Target, an acyl carrier protein from Legionella: MMSEQTVCNLEQFCCKFISKELGAKQVDVQQNFDSLGLSSIQALSILSDLESALDISLPETLFWDCTNVRELTLYLSENYEQLEQKMKV

Starting antibody Fv: VH: QVQLQESGGGLVNLGGSMTLSCVASGFTFKKYQMSWVRQTPEKTLELVAAITMFSLTTYYPDTLKGRVTISRDNAKKTLYLQMSSLNFEDTALYYCARAEPGSGALNYWGQGTTVTVSS VL: DIELTQSPPSLPVSLGDQVSISCRSSQSLLPWLGIYFFHWYLQKPGQSPKLVIYKASERASGVPDRFSGSGSGTDFTLKISRVAAEDLGLYFCSQAKPPPPTFGSGTKLEIK

A model of the two together, with the target as the first chain:
Amino acid sequence: MMSEQTVCNLEQFCCKFISKELGAKQVDVQQNFDSLGLSSIQALSILSDLESALDISLPETLFWDCTNVRELTLYLSENYEQLEQKMKV
Amino acid sequence: QVQLQESGGGLVNLGGSMTLSCVASGFTFKKYQMSWVRQTPEKTLELVAAITMFSLTTYYPDTLKGRVTISRDNAKKTLYLQMSSLNFEDTALYYCARAEPGSGALNYWGQGTTVTVSS
Amino acid sequence: DIELTQSPPSLPVSLGDQVSISCRSSQSLLPWLGIYFFHWYLQKPGQSPKLVIYKASERASGVPDRFSGSGSGTDFTLKISRVAAEDLGLYFCSQAKPPPPTFGSGTKLEIK
Repeated sequence: MMSEQTVCNLEQFCCKFISKELGAKQVDVQQNFDSLGLSSIQALSILSDLESALDISLPETLFWDCTNVRELTLYLSENYEQLEQKMKV
Repeated sequence: QVQLQESGGGLVNLGGSMTLSCVASGFTFKKYQMSWVRQTPEKTLELVAAITMFSLTTYYPDTLKGRVTISRDNAKKTLYLQMSSLNFEDTALYYCARAEPGSGALNYWGQGTTVTVSS
Repeated sequence: DIELTQSPPSLPVSLGDQVSISCRSSQSLLPWLGIYFFHWYLQKPGQSPKLVIYKASERASGVPDRFSGSGSGTDFTLKISRVAAEDLGLYFCSQAKPPPPTFGSGTKLEIK
């Protein structure tokens, strides 16, 4: 189980990829991905980037199953090990 | 084996409230979105509520918003439904159902618990 | 909320018939990466509903290949090529995107 600080770092890591794709300065971690205007093509791009950066395999539909960044972060923390080292911190 | 067992149904008074429970077993409960679906005496199916894996998003039909609450306790592997201001249209068989990742298809259903609203 | 209207509401058949059940959505359903969040269920008498087709065209586990689904946008179809006795019952379509998920009005498949 990841520490609270590691989960917080993972959340900010995910925000970085989403912010980059949307061209936004900040992403509200509780805002629904649909209301952020995230298209399915943009979601796939972010997924690919996260897979590469974290060296993991993710479901193609993950941004449908997880509706906001906080939920995505909890999914990652529950389903993958040792992500902190892979975040290049 | 996946099992979903609903409870808490019965006879309730018009204008009253109910709390239904669904105990899950045979799968990792926290990895699935969950739903309550009811079947009316006319055999119509209606979604009552849905909830994401970590409870951060809930869905309700417009006609039920404001008087229905779905919640879950992942440690107890239990799904809940709270409903208030009950009317005769709420008389139904209430099912607990598991949604499949990536599709939202309801692949496992419980046996249901019957709620009857009377005056 | 999306309204799903099935037709016909009742479909009398002889065993071995080929049948189609239609489901029309009140709004065009948009796919997500080519995936329609659209499903078909069968409820046999005295049983809970069971998934038959998901993602518009994929058969659920254990469902025979005489069942097929198709469609896009507003119009979706379930076909059964040779109706067997175990196929009789109440059929519902359903969509899961956009939220909230909704169900169709129902089609009863029964013997003439």

Numbering is sequential along each chain. Antibody residues carry HC (heavy chain) or LC (light chain), and unprefixed residues belong to the target. The site combines an acidic helical face around Glu71, Tyr75 and Glu78, initially met by CDR-H1 and CDR-H2, with a patch around Asp34, Ser40 and Trp64, met by the light chain. All structures and binding outcomes here are computed, and none has been tested experimentally.

## Variant 1

HC G102S/LC F37Y is predicted to diminish binding greatly. Originally, the HC Gly102 backbone hydrogen-bonds to Asp65 and LC Phe37 rests against Trp64. Both substitutions add a hydroxyl, perhaps where there is little room, but no reliable complex emerges to show this.

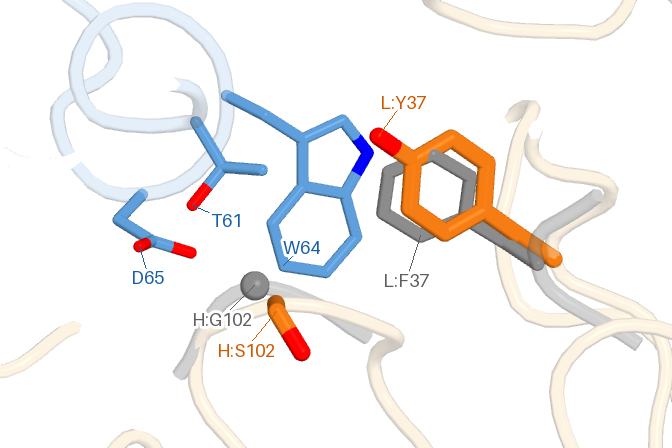
HC G102S/LC F37Y near Thr61, Trp64 and Asp65, with old side chains gray, new ones orange and target residues blue. Here and below, any dashes link polar atoms that lie close in one sampled model; some don't hold up in repeat predictions, and the text doesn't count them.

## Variant 2

HC T52Y/F54Y/Y59W/P101S comes out far behind in the prediction. HC Thr52 normally hydrogen-bonds to Glu71, while HC Phe54 lies along Glu71, Leu74, Tyr75 and Glu78. Larger side chains may crowd this helix, although the variant cannot be placed with confidence.

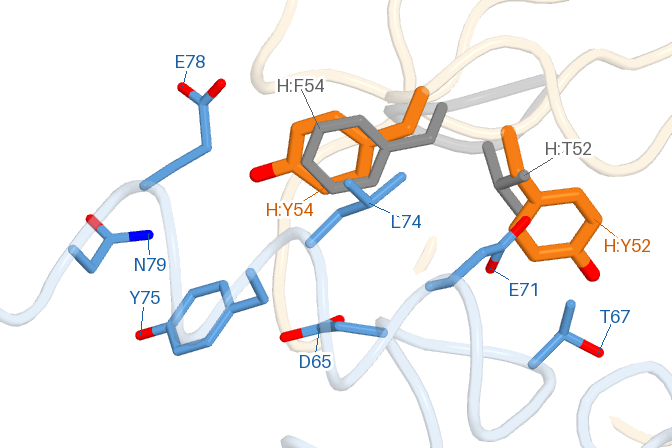
HC T52Y/F54Y near Glu71, Leu74, Tyr75 and Glu78.

## Variant 3

With HC K31N/L56V, predicted affinity rises, and this becomes the working design. HC Asn31 preserves the hydrogen bond to Asn79. HC Val56 still contacts Arg70 and Glu71 and adds a backbone hydrogen bond to the latter. HC Met53 also reaches Tyr75, and HC Lys30 bonds to the Glu78 backbone. The shorter side chains may let the loops settle closer, but neither is tested alone.

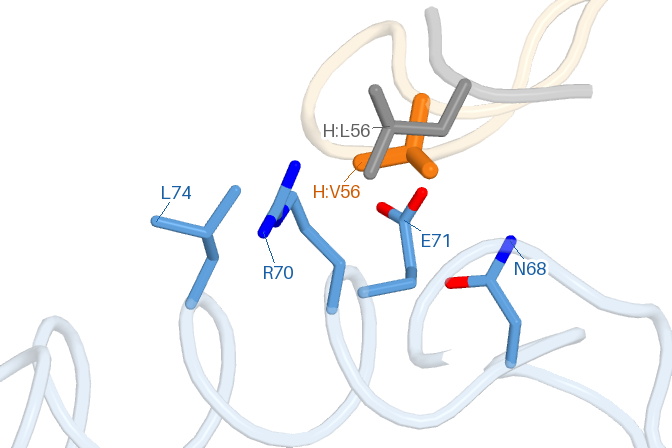
HC L56V beside Arg70 and Glu71.

## Variant 4

Predicted affinity falls steeply with HC S55N/V56K/G104D and LC L33Y. The antibody binds in a different orientation: HC Lys56 leaves Arg70 and Glu71, HC Asn55 meets Lys20 and Glu21, and HC Asp104 bonds to Ser40. LC Tyr33 trades Ser40 and Leu44 for Phe33, Asp34, Cys66 and Thr67. These new contacts apparently do not compensate for the old arrangement.

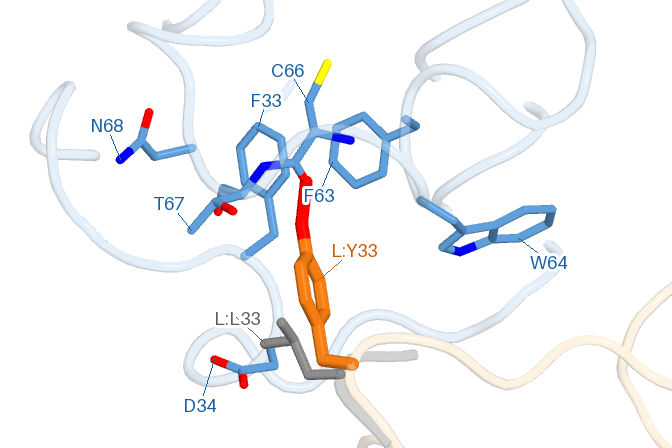
LC L33Y, superposed, near Phe33, Asp34, Cys66 and Thr67.

## Variant 5

HC S55V is predicted to diminish binding sharply. The serine only grazes Glu71 and the valine makes no lasting contact, yet hydrogen bonds are lost from HC Lys30 to Glu78, HC Asn31 to Asn79 and HC Met53 to Glu71. The serine may therefore support the shape of CDR-H2.

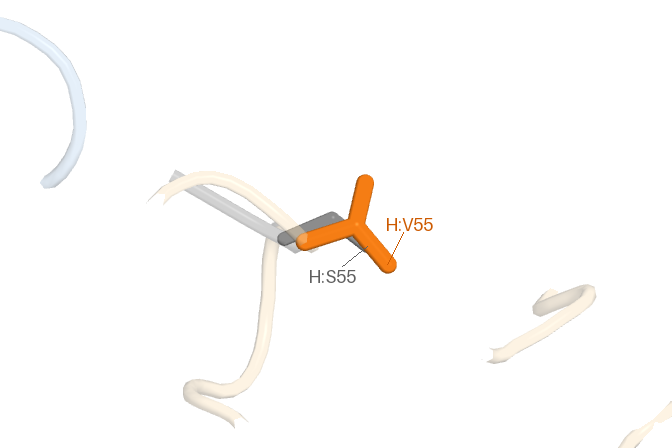
Close-up of HC S55V, with no target residue near enough to draw.

## Variant 6

HC V56Y/Y59R/G102F with LC F37L ends up well behind in the prediction. HC Tyr56 reaches Leu74 but lacks the backbone bond to Glu71, and HC Phe102 adds contact with Thr61 and Trp64. LC Leu37 loses Trp64, and the LC Lys97 salt bridge to Asp34 disappears. The added aromatic surface seems not to offset these losses.

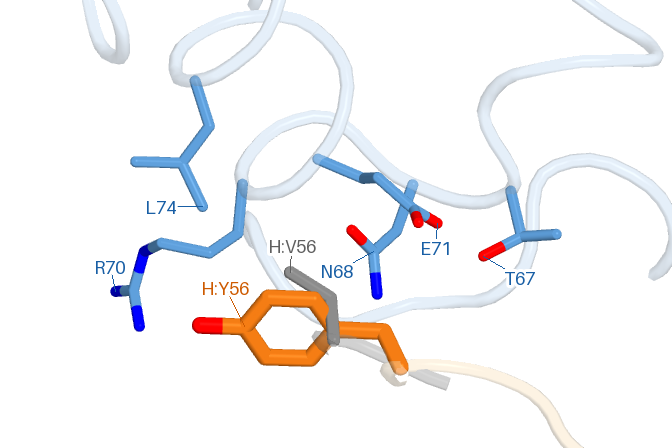
HC V56Y beside Arg70, Glu71 and Leu74.

## Variant 7

LC W32F is predicted to boost binding and is carried forward. The tryptophan touches Ser40, Thr61 and Trp64, whereas the phenylalanine sits against Phe33, Asp34 and Trp64, with a backbone hydrogen bond to Trp64. LC Leu33 exchanges Leu44 for Leu38 and Ser39 and bonds to Ser40 through its backbone. The smaller ring plausibly lets CDR-L1 seat better.

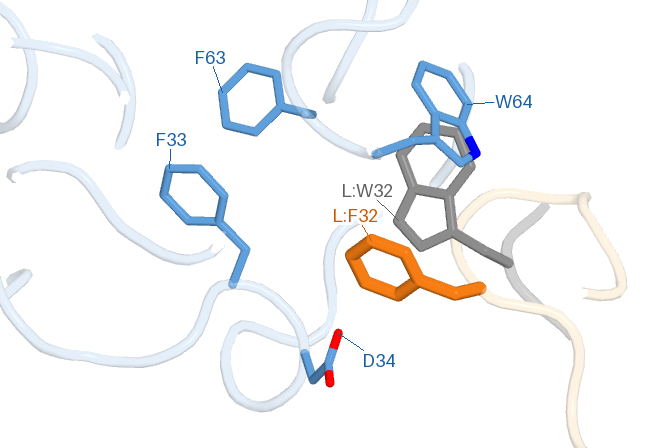
LC W32F, superposed, near Phe33, Asp34 and Trp64.

## Variant 8

For HC S55D/Y59K with LC L33Y/K97R, predicted affinity falls a long way. No dependable binding mode is found, so causes are uncertain. HC Asp55 could be repelled by Glu71, and LC Tyr33 may be too large for the leucine's place among Leu38, Ala43, Phe63 and Trp64.

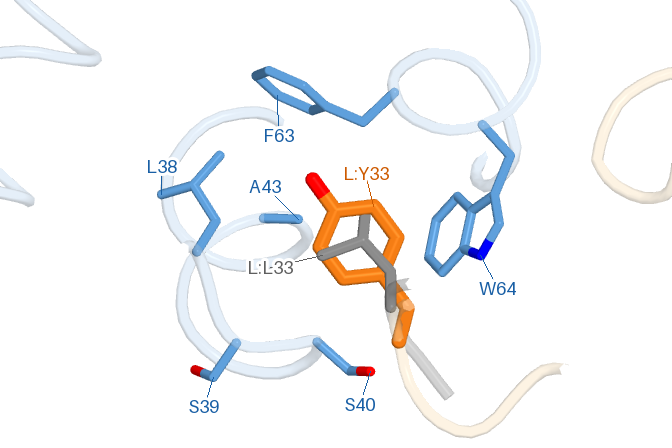
LC L33Y, superposed, near Leu38, Ala43, Phe63 and Trp64.

## Variant 9

HC F54Y/T57V/Y59F with LC F32L comes out far behind in the prediction, and its placement is unresolved. HC Val57 lacks the hydroxyl with which threonine can bond to Thr67, while HC Tyr54 brings a polar group to a largely nonpolar contact with Leu74 and Tyr75. Either could contribute.

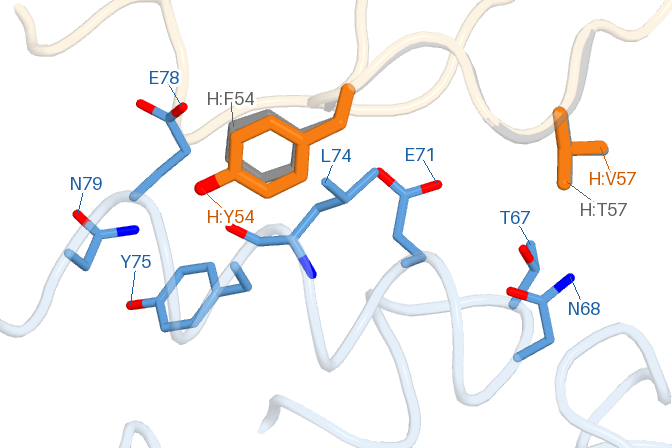
HC F54Y/T57V, superposed, near Thr67, Glu71, Leu74 and Tyr75.

## Variant 10

LC E58D/K97R is predicted to diminish binding. LC position 58 stays clear of the target. LC Arg97 retains the Asp34 salt bridge and touches Trp64, but LC Phe32 loses Phe33, Asp34 and its bond to Trp64. The bulkier arginine may displace CDR-L1.

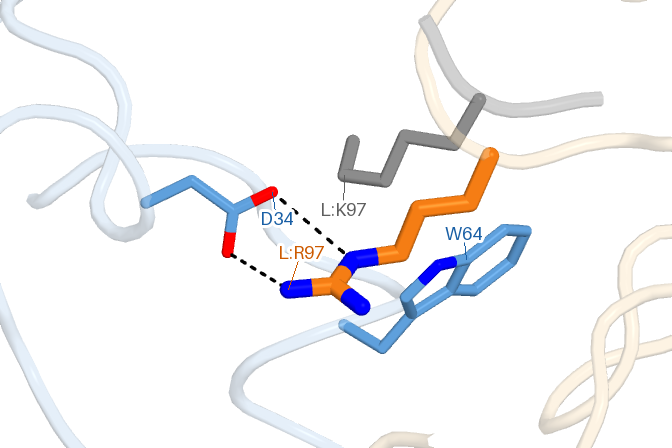
LC K97R beside Asp34 and Trp64.

## Variant 11

HC E100Q leaves predicted affinity essentially unchanged and is not kept. Neither side chain holds a contact with the target, so this charge appears unimportant. Elsewhere, HC Asn31 gains Tyr75 while CDR-L1 loses backbone bonds to Ser40.

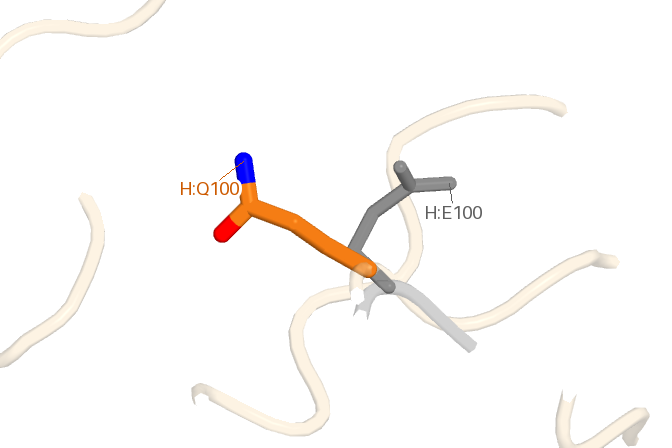
Close-up of HC E100Q, with no target residue in range.

## Variant 12

HC E100Q/LC L30Q comes out about level in the prediction, so the working design stands. HC Gln100 merely brushes Asp65, and LC position 30 stays off the target as either leucine or glutamine, which fits its apparent tolerance.

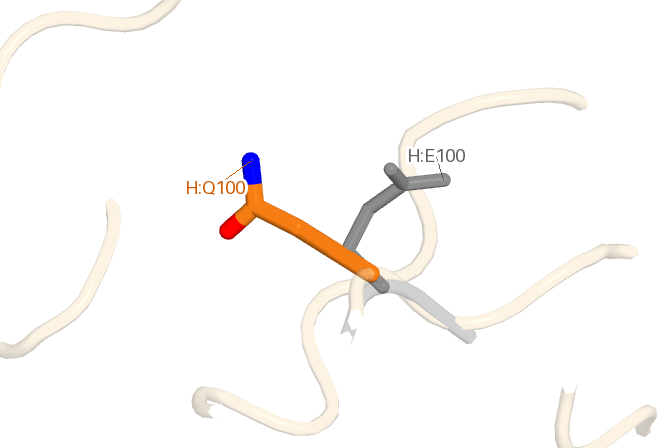
HC E100Q, shown without nearby target residues.

## Variant 13

Predicted affinity falls heavily with HC M53W/T57N/P101V/G102P, which yields no trustworthy complex. HC Trp53 may not fit the methionine's space between Asp65 and Tyr75. HC Pro102 restricts the backbone and lacks the amide hydrogen that glycine can offer Asp65.

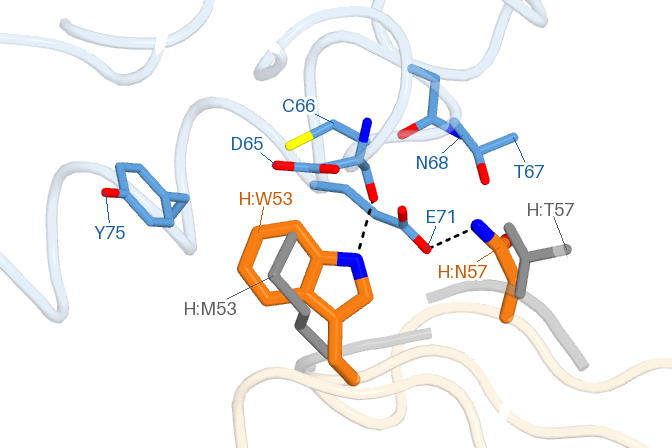
HC M53W/T57N near Asp65, Thr67, Glu71 and Tyr75.

## Variant 14

LC L30Q/P31A/F32I/L33M comes out ahead in the prediction and becomes the working design. LC Gln30 and LC Ala31 make no stable contact. LC Ile32 keeps Asp34 and the backbone bond to Trp64, while LC Met33 retains Leu38, Phe63 and Trp64 but releases Ser39, Ser40 and Ala43. LC Lys97 gains a hydrogen bond to the Trp64 backbone. Aliphatic side chains and removal of the proline may let the loop fit around Trp64, though credit cannot be divided.

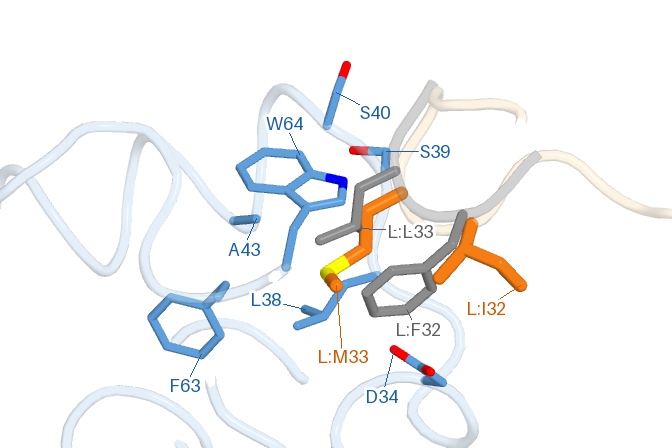
LC F32I/L33M near Asp34, Leu38, Phe63 and Trp64.

## Variant 15

With HC G102F alone, predicted affinity falls. The backbone bond to Asp65 survives, and the ring meets Thr61 and Trp64. However, LC Ile32 loses Asp34 and its bond to Trp64, and LC Met33 loses Leu38, suggesting that the ring pushes CDR-L1 aside.

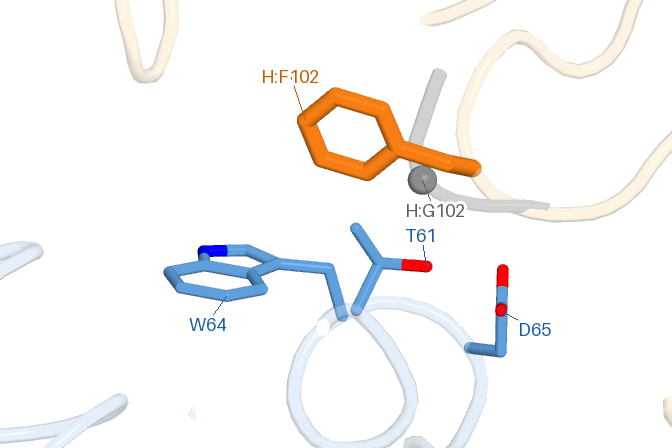
HC G102F beside Thr61, Trp64 and Asp65.

## Variant 16

HC V56N/T57P with LC G34H/K97I is predicted to diminish binding severely. HC Asn56 bonds to Glu71, but HC Pro57 loses Thr67, and uncharged LC Ile97 cannot pair with Asp34. The antibody shifts, and CDR-H1 loses its bonds to Glu78 and Asn79, consistent with the removal of polar anchors.

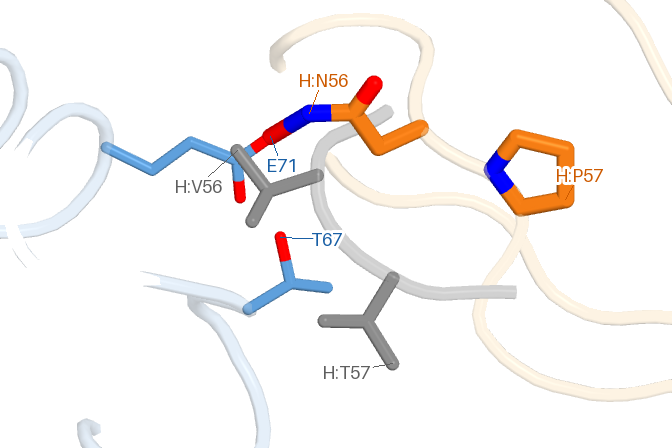
HC V56N/T57P, superposed, near Thr67 and Glu71.

## Variant 17

HC T52S/G102I with LC I32V/M33P lands far behind in the prediction, without a credible docked structure. LC Pro33 cannot donate a backbone hydrogen bond to Trp64 or match methionine's reach toward Leu38 and Phe63. HC Ile102 may also crowd the region.

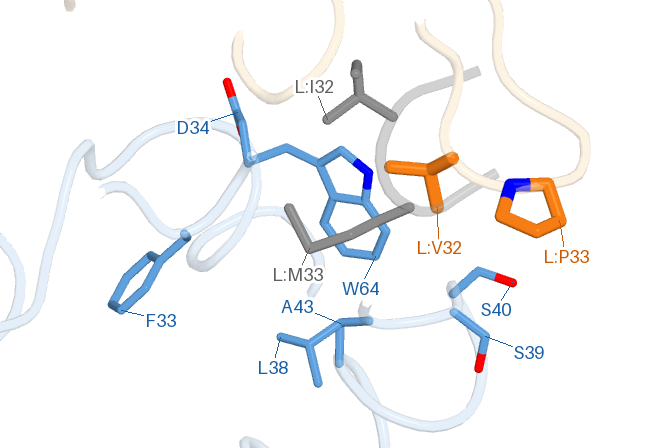
LC I32V/M33P, superposed, near Asp34, Leu38 and Trp64.

## Variant 18

HC M53H comes out behind in the prediction. Histidine keeps the Asp65 contact and the backbone bond to Glu71 but loses Tyr75. The flexible, nonpolar methionine probably spans this gap better.

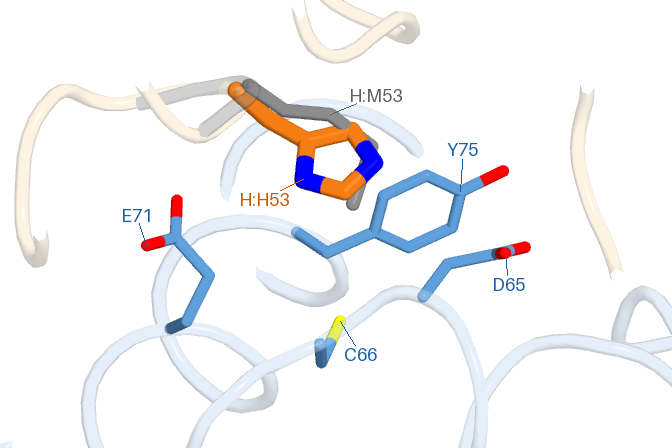
HC M53H near Asp65, Glu71 and Tyr75.

## Final design and target preferences

Variant 14 is the best overall, far ahead of the start in the prediction and with a confidently modelled interface. It carries HC K31N/L56V and LC L30Q/P31A/W32I/L33M.

Final sequence: VH: QVQLQESGGGLVNLGGSMTLSCVASGFTFKNYQMSWVRQTPEKTLELVAAITMFSVTTYYPDTLKGRVTISRDNAKKTLYLQMSSLNFEDTALYYCARAEPGSGALNYWGQGTTVTVSS VL: DIELTQSPPSLPVSLGDQVSISCRSSQSLQAIMGIYFFHWYLQKPGQSPKLVIYKASERASGVPDRFSGSGSGTDFTLKISRVAAEDLGLYFCSQAKPPPPTFGSGTKLEIK

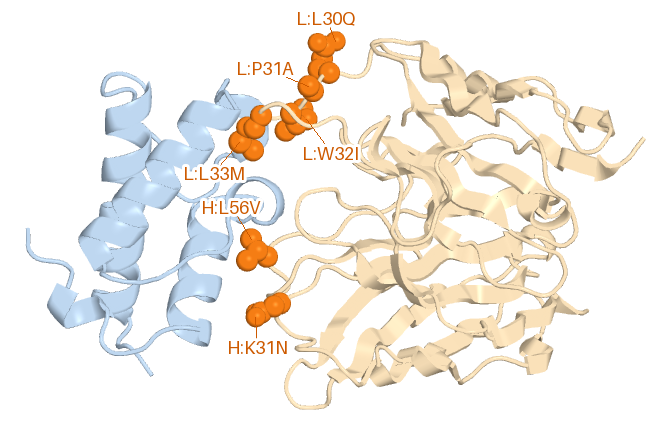
The whole final complex, with the target pale blue, the antibody pale orange and side chains that differ from the start as orange spheres.

Along the target helix, the predictions favor a positive charge at HC Lys30 for Glu78, an amide at HC Asn31 for Asn79, and hydroxyls at HC Thr52 and HC Thr57 for Glu71 and Thr67. Nonpolar HC Met53, HC Phe54 and compact HC Val56 cover the surface from Arg70 to Tyr75, while HC Gln33 and HC Gly102 bond to Asp65.

Around Trp64, they favor moderately sized hydrophobic side chains at LC Ile32 and LC Met33, with their backbones free to hydrogen-bond. LC Ile35 and LC Phe37 provide further cover, and LC Lys97 pairs with Asp34.

The clearest things to avoid, each tested alone, are valine at HC Ser55, phenylalanine at HC Gly102 and histidine at HC Met53. Prolines at contact positions and tyrosines at HC Phe54 or LC Met33 also fare poorly in the predictions, but only in combination with other substitutions.